# Designing a minibinder against a HigA family antidote protein

The target was a bacterial addiction module antidote protein of the HigA family.

Target sequence: MRDRMPPVHPGEILKEEFLKPLGISQTRLSLDTGMPQSRIQEIIAGKRGISADTAVRLATYFGNSAEFWLNCQTTHELEMMDFSGKRSAIITRVLPHALPTVSA

The starting design was a helical minibinder of 83 residues: MDLREIAYEAVRGNKPLYMYLLQLLQDPELRRQFVAAVRAGDEELLDRVIEEFRRKHAGPVSERQREALRRVYREAVERYRRQ

The two are predicted to dock like this:
Amino acid sequence: MRDRMPPVHPGEILKEEFLKPLGISQTRLSLDTGMPQSRIQEIIAGKRGISADTAVRLATYFGNSAEFWLNCQTTHELEMMDFSGKRSAIITRVLPHALPTVSA
Amino acid sequence: MDLREIAYEAVRGNKPLYMYLLQLLQDPELRRQFVAAVRAGDEELLDRVIEEFRRKHAGPVSERQREALRRVYREAVERYRRQ
Repeated sequence: MRDRMPPVHPGEILKEEFLKPLGISQTRLSLDTGMPQSRIQEIIAGKRGISADTAVRLATYFGNSAEFWLNCQTTHELEMMDFSGKRSAIITRVLPHALPTVSA
Repeated sequence: MDLREIAYEAVRGNKPLYMYLLQLLQDPELRRQFVAAVRAGDEELLDRVIEEFRRKHAGPVSERQREALRRVYREAVERYRRQ
């Protein structure tokens, strides 16, 4: 593989850009957001994605938007598809609705 | 100009920081303002873009995140002026 960036799970963003710089433990996050510790642990470990419920809780707590967190999730999902080659495979098999395109 | 590539290079080895910064560039209005600041070479305009990003999406912006955005900006200005 070339120097392409590996996909970044939103849990890594939560840990490295929010929890660490602000000095917030996973236990504190759980208490303050009402999310179970197991959900937070799985998100940070990259085993669970960001749901809309999680996005709203994180956004409320950190003072950013739910869209910030959901965009992180969506970007990760699409990059995982690119990284695995699945996106290319789908594009090869699914015909656009506006067929045929008149191009040279 | 490929702002995603510039951001990646500016924070190489810190992929979570790159993905954080990308949230600014994915908002069409903020991206437009960022490009305007680059073309003008105007760091005061950049500061207003960072404040709008903080207010609209990011919440508190750490000094590390702010410096990363300034590094992306300066590299973009340099590349724009070499064109």

This design had no reliably predicted position on the target, so none of its residues could be assigned contacts. All structures and binding effects here were computed, not measured. Each trial edited the current lead, meaning the best design so far, and was compared with it. Edits always refer to binder residues.

## Trial 1: Q23N

Gln23, in the binder's second helix, was shortened by one methylene group while keeping its amide. With Q23N, the complex was predicted to be less stable. The variant had no dependable pose either, so contacts could not explain the loss.

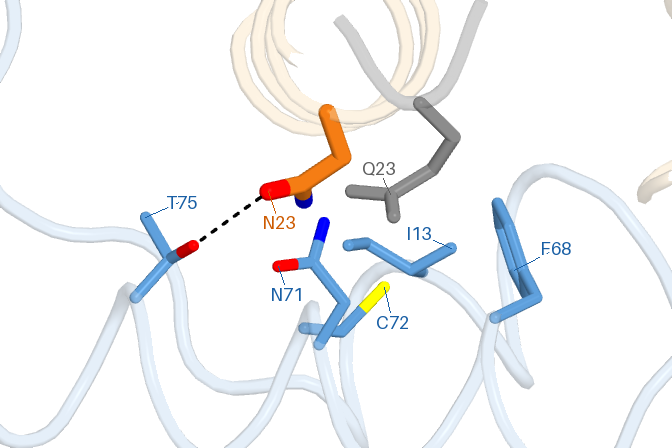
Q23N near target Phe68, Asn71 and Cys72, with the old side chain in gray, the new one in orange and target residues in blue. The close-ups each come from a single predicted structure, whose polar contacts are dashed; the text counts only contacts that most of the models share.

## Trial 2: Y8I and G59N

Tyr8 in the binder's first helix became a branched aliphatic residue, and its loop residue Gly59 gained an amide side chain. Relative to the starting design, the pair seemed to disfavor complex formation in the model. Placement remained uncertain, and neither edit could be singled out.

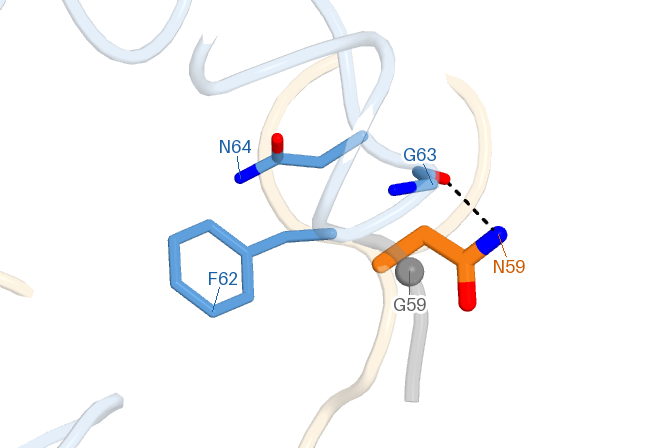
G59N beside target Phe62, Gly63 and Asn64.

## Trial 3: L17N and H57T

Leu17 in the binder's second helix turned polar, and its loop residue His57 exchanged a ring for a small hydroxyl-bearing side chain. Together, the edits appeared to hurt predicted binding. No trustworthy pose emerged to suggest why.

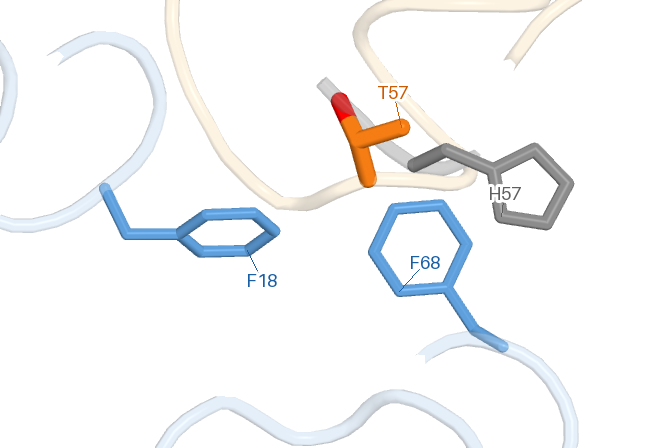
H57T near target Phe18 and Phe68, with the old binder laid onto the new pose.

## Trial 4: Y8L and K56S

Binder Tyr8 became leucine, while serine replaced the positively charged Lys56 in the fourth helix. Computed affinity was diminished versus the starting design. With the binder's position still unresolved, the cause stayed open.

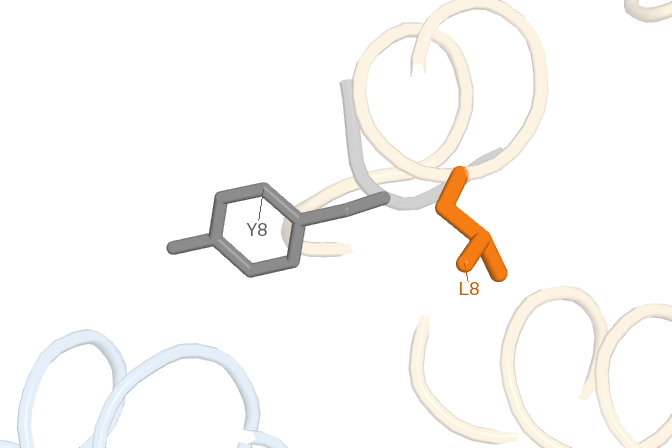
Y8L, with the old binder laid onto the new pose and no target residue close enough to draw.

## Trial 5: K15I

Lys15, early in the binder's second helix, traded its flexible, charged side chain for a hydrophobic one. For this variant, expected affinity fell. There was again no settled interface to interpret, and the starting design remained the current lead.

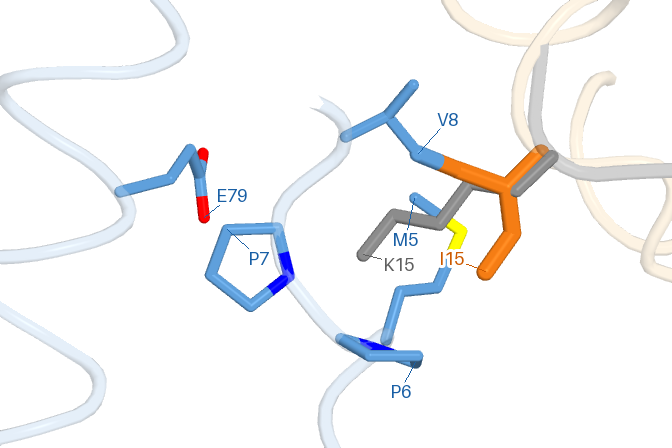
K15I near target Pro6, Pro7 and Val8.

## Trial 6: M19G

Met19, also in the binder's second helix, lost its whole side chain. With M19G, the complex was predicted to be far more stable, and the variant became the current lead.

The binder now took a well-defined pose, with Gly19 just grazing target Val8 and Ile13. Glycine usually destabilizes a helix and offers little surface for packing, so the likely benefit was clearance. Methionine may have kept the helix from approaching closely enough for neighboring side chains to engage.

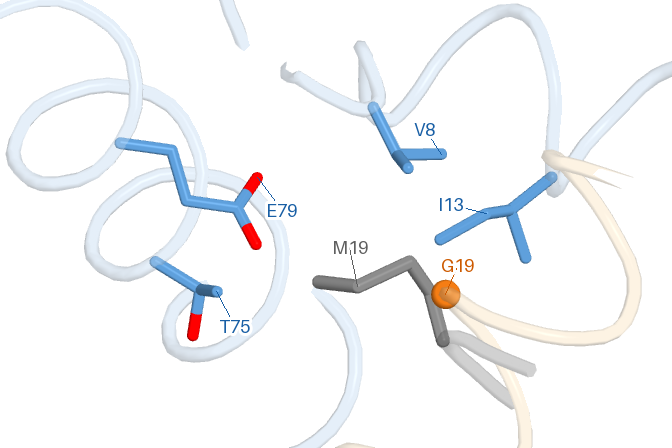
M19G with target Val8, Ile13, Thr75 and Glu79.

## Trial 7: Q23N

Q23N was tried on the Gly19 background, where binder Gln23 rested against target Phe68, Asn71 and Cys72. Relative to the current lead, the edit was predicted to strongly disfavor complex formation.

Asn23 kept target Phe68 and Cys72, lost Asn71 and hydrogen-bonded to Thr75. Binder Arg4, Lys15 and Leu17 gained contacts with target Met5, Glu12 and Glu17, respectively, but the backbone of binder His57 lost its hydrogen bonds to target Ser65. Releasing that loop may have outweighed the additions.

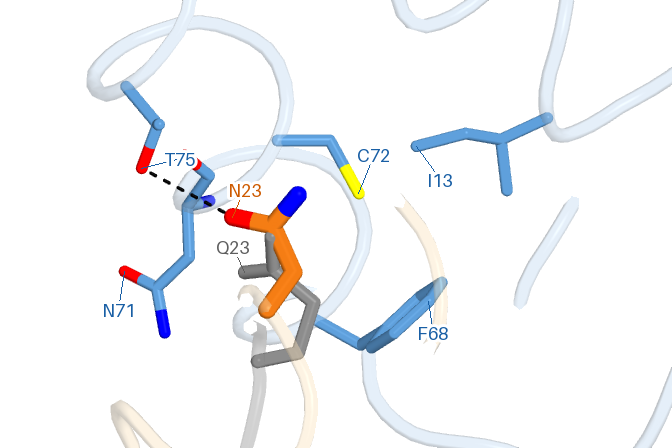
Q23N among target Phe68, Asn71, Cys72 and Thr75.

## Trial 8: Q23M and G59Y

Methionine replaced binder Gln23 against target Phe68, Asn71 and Cys72. Tyrosine replaced binder Gly59, which only brushed target Gly63 and Asn64. The combination seemed to hurt modelled binding severely.

Met23 kept the packing and added target Thr75, while Tyr59 engaged no more than glycine had. Binder His57 exchanged a backbone hydrogen bond to target Ser65 for one from its side chain. These modest changes did not explain so large a loss, though removing a flexible loop glycine could have contributed.

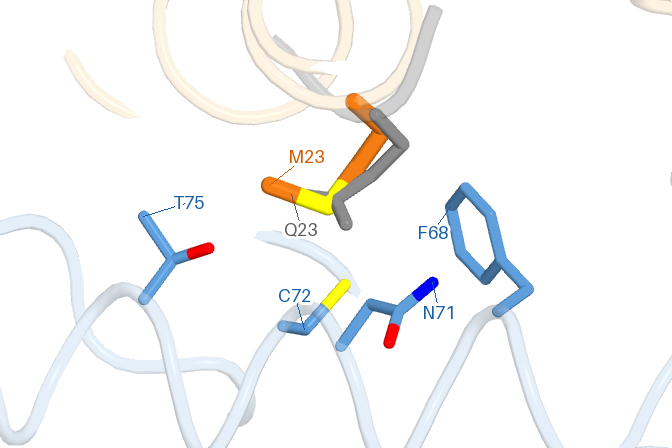
Q23M against target Phe68, Asn71, Cys72 and Thr75.

## Trial 9: Q23Y

Binder Gln23, lying against the same three target residues, became a bulky aromatic. Predicted affinity was greatly diminished versus the current lead. The binder no longer held a reliable pose, suggesting that a rigid ring did not fit against this target helix.

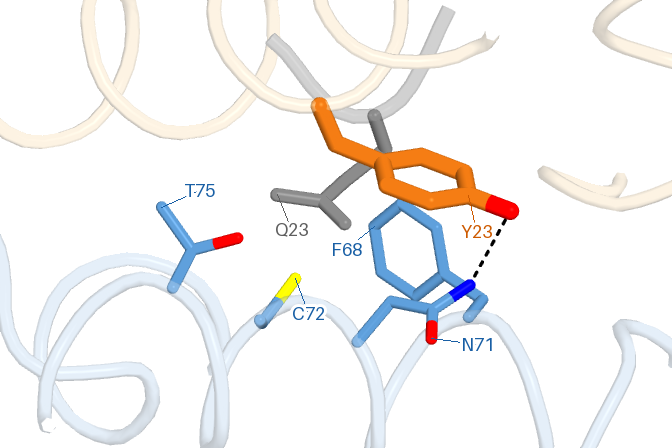
Q23Y with target Phe68, Asn71, Cys72 and Thr75.

## Trial 10: L22P

Binder Leu22, in light contact with target Thr75 and Glu79, became proline. For this variant, computed affinity fell sharply, and the pose became uncertain. Proline cannot donate a backbone hydrogen bond, so it probably distorted the second helix. A residue with little target contact can still support the structure that presents its neighbors.

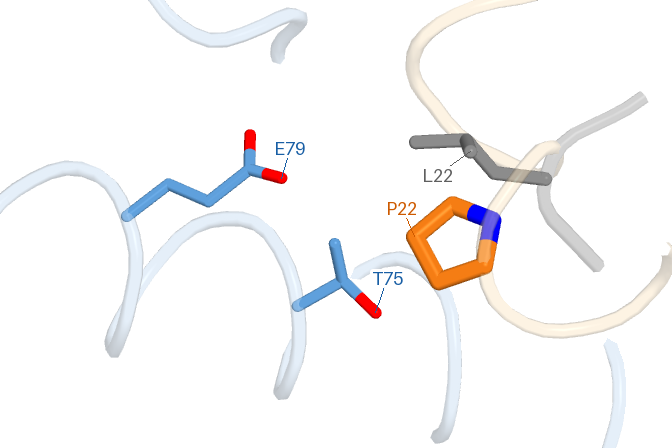
L22P near target Thr75 and Glu79.

## Trial 11: H57Q and Q65M

Binder His57, whose backbone hydrogen-bonded to target Ser65, became glutamine. Gln65 in the binder's fifth helix, which hydrogen-bonded to target Glu17, became methionine. With both edits, the complex was expected to be much less stable.

Gln57 preserved the backbone bonds, and binder Tyr20 gained packing against target Glu17, but Met65 made no lasting target contact. Losing a hydrogen-bond donor to the carboxylate was a plausible cause, although this trial did not separate the edits.

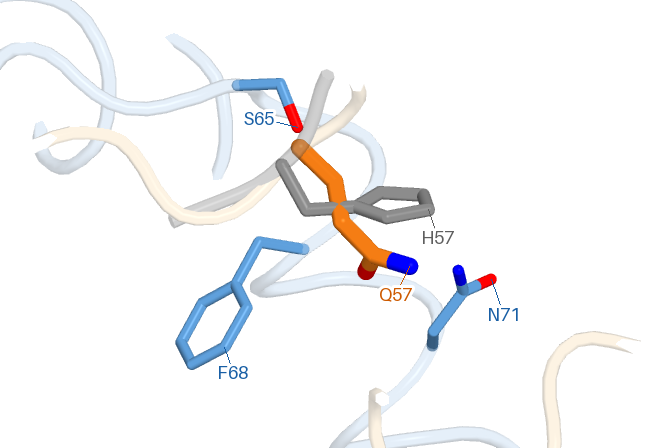
H57Q beside target Ser65, Phe68 and Asn71.

## Trial 12: F53G

Phe53 in the binder's fourth helix, which only skimmed target Phe68, was reduced to glycine. In the model, this seemed to disfavor complex formation heavily.

Gly53 made no persistent target contact. The backbone of binder Leu17 gained a hydrogen bond to target Glu17, but binder His57 lost its backbone bonds to target Ser65. The ring may have braced the binder's fold and thereby positioned the nearby loop.

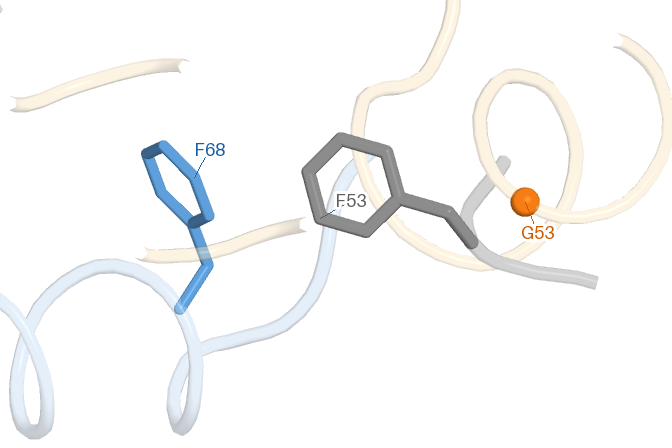
F53G next to target Phe68.

## Trial 13: Y8W and Q23N

Binder Tyr8, which lay against target Met5 and Pro6, was enlarged to tryptophan. Binder Gln23, against target Phe68, Asn71 and Cys72, was shortened. The pair appeared to hurt predicted binding badly.

Trp8 kept the same partners, while Asn23 again traded target Asn71 for a hydrogen bond to Thr75. Binder Tyr20 gained contact with target Glu17, and binder His57 lost a backbone bond to target Ser65. Because Q23N alone had been very costly on this background, little could be concluded about tryptophan.

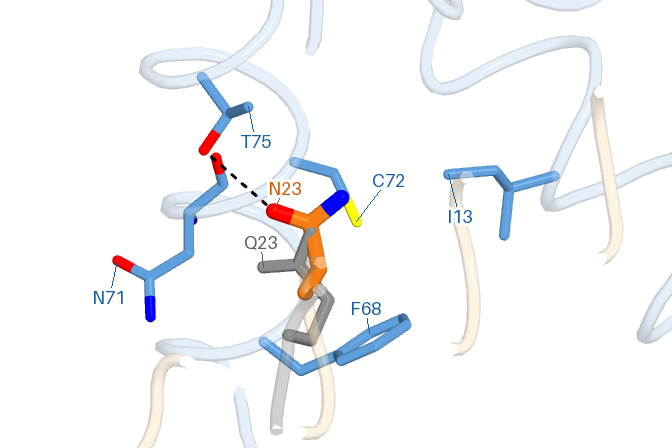
Q23N with target Ile13, Phe68, Asn71, Cys72 and Thr75.

## Trial 14: Y20E

Binder Tyr20, nestled against target Phe18 and Phe68, became glutamate. Modelled affinity was much diminished versus the current lead, and no dependable pose remained. The likely reason was that a carboxylate, which is costly to remove from water, could not replace a ring on this hydrophobic patch.

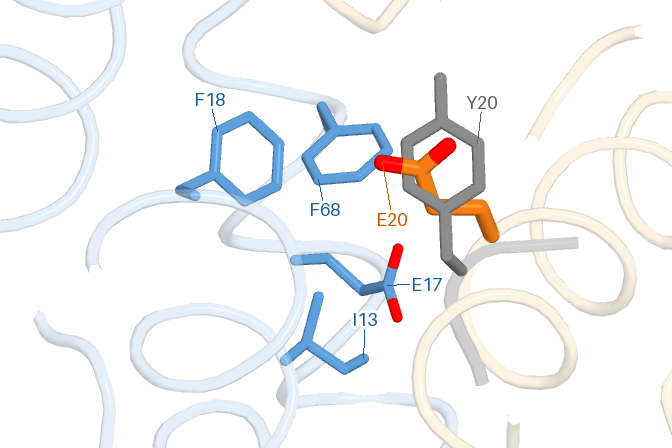
Y20E near target Glu17, Phe18 and Phe68, with the variant laid onto the earlier design's pose.

## Trial 15: Y18H

Binder Tyr18, which covered target Met5 and Val8, became the smaller, more polar histidine. Predicted affinity fell steeply relative to the current lead.

His18 reached target Met5 but no longer Val8. Binder Tyr20 picked up target Glu17, while binder His57 lost a backbone bond to target Ser65. The target's nonpolar N-terminal side chains probably suited the larger ring better.

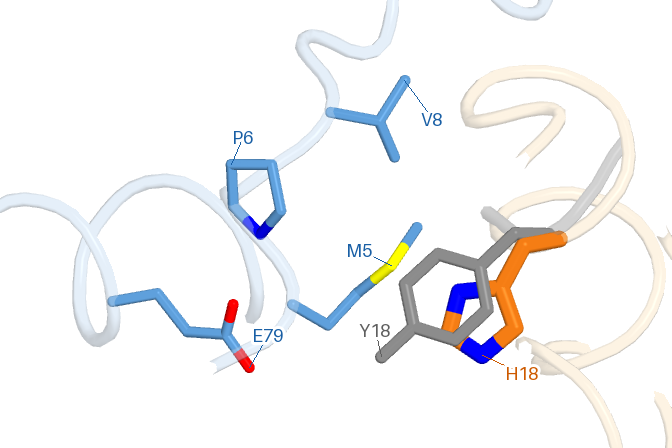
Y18H near target Met5, Pro6 and Val8.

## Trial 16: Q26L and H57Q

Gln26 in the binder's second helix, which hydrogen-bonded to target Thr75, became leucine. Binder His57, held to target Ser65 through its backbone, became glutamine. With these edits, the complex was predicted to be more stable, and both joined M19G in the current lead.

Leu26 only grazed target Thr75. Gln57 kept the backbone bonds and added packing against target Phe68. That packing may have helped, as may leucine's preference for helices, but neither edit was tested alone. The result did make Q65M the likelier source of the loss in trial 11.

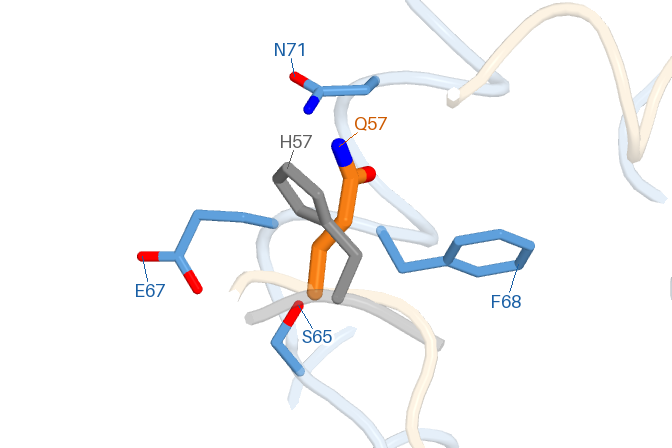
H57Q with target Ser65, Glu67, Phe68 and Asn71.

## Trial 17: Y18H

Y18H was repeated on the new lead, where binder Tyr18 still lay on target Met5 and Val8. The edit was predicted to disfavor complex formation.

His18 had no consistent target contact. Binder Tyr8 also lost target Pro6, and binder Lys15 lost its hydrogen bond to the backbone of target Pro7. Tyrosine thus appeared to help hold the target's N-terminal segment where other binder residues could reach it.

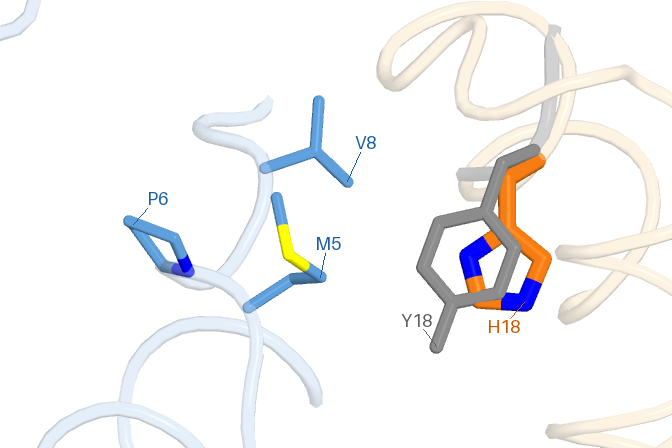
Y18H beside target Met5, Pro6 and Val8.

## Trial 18: Q23N and V72A

Binder Gln23, now touching target Phe68 and Cys72 and hydrogen-bonding to the latter's backbone, became asparagine. Val72 in the binder's fifth helix, with no regular target contact, became alanine. The pair seemed to hurt computed binding greatly.

The pose shifted. Asn23 lay against target Phe68 and hydrogen-bonded to its backbone and to Asn71, while binder Tyr20 gained target Glu17. Binder Lys15 lost its bond to target Pro7, and binder Gln57 lost its backbone-to-backbone bond with target Ser65. The shorter amide, altered packing within the binder, or both could have moved the interface.

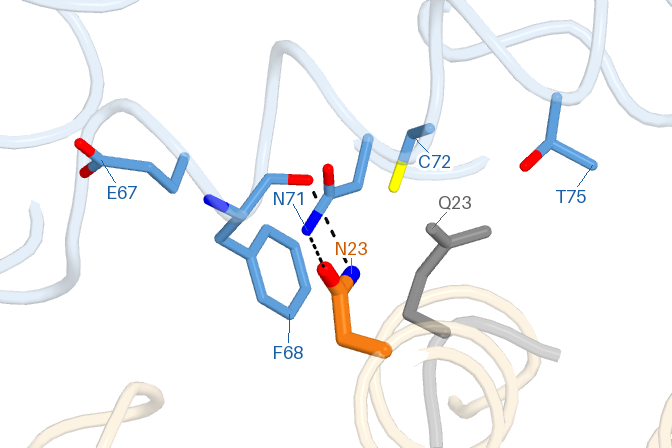
Q23N near target Glu67, Phe68, Asn71 and Cys72.

## Trial 19: Q23N

Binder Gln23, with the same contacts to target Phe68 and Cys72, was shortened on its own. Predicted affinity was roughly retained, and the current lead stayed unchanged.

Asn23 touched only target Phe68, so the bond to target Cys72 appeared dispensable here. Comparison with trial 18 implicated V72A, at least alongside Asn23. Comparison with trial 7 showed that an edit's cost can depend on its background. Perhaps Gln57 secured the loop better than histidine had, though Leu26 differed too.

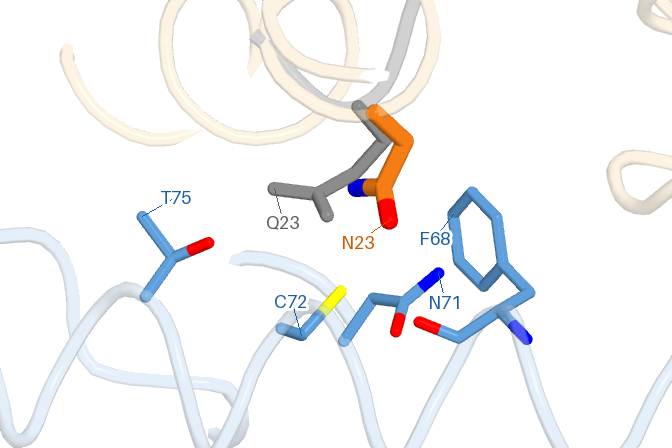
Q23N beside target Phe68, Asn71, Cys72 and Thr75.

## The final design

The best design came from trial 16 and carried M19G, Q26L and H57Q. It had a confidently modelled interface and was predicted to bind far better than the start.

Final sequence: MDLREIAYEAVRGNKPLYGYLLQLLLDPELRRQFVAAVRAGDEELLDRVIEEFRRKQAGPVSERQREALRRVYREAVERYRRQ

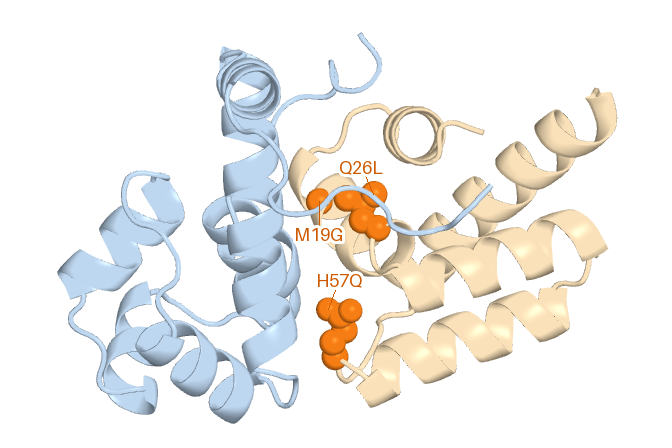
The final complex, with the target in pale blue, the binder in pale orange and side chains that differ from the start as orange spheres.

## What this target wants from a binder

The predictions favored a closely seated second helix, with glycine rather than methionine at binder position 19 and an aromatic residue on each side. Binder Tyr18 covered target Met5 and Val8, and binder Tyr20 met target Phe18 and Phe68. Binder Tyr8 extended this packing over target Met5 and Pro6. Glutamine was the safest choice at binder position 23, with asparagine tolerated only in the final background.

Around this center, the predictions favored backbone hydrogen bonds from binder position 57 to target Ser65, with Gln57 and Leu26 preferred as a pair, and probably a hydrogen-bond donor at binder position 65 for target Glu17. Binder Arg4, Lys15 and Arg64 formed salt bridges with target Glu79, Glu12 and Glu17, respectively. This suggested positive charges at those positions, although none was edited once a pose was established, and Arg4 also lay near the like charge of target Arg2.

The predictions argued against a smaller polar ring at binder position 18, an acid at 20, proline at 22 and a bulky ring at 23. They also discouraged trimming binder Phe53 and probably Val72, hydrophobic residues that seemed to matter despite little or no contact with the target.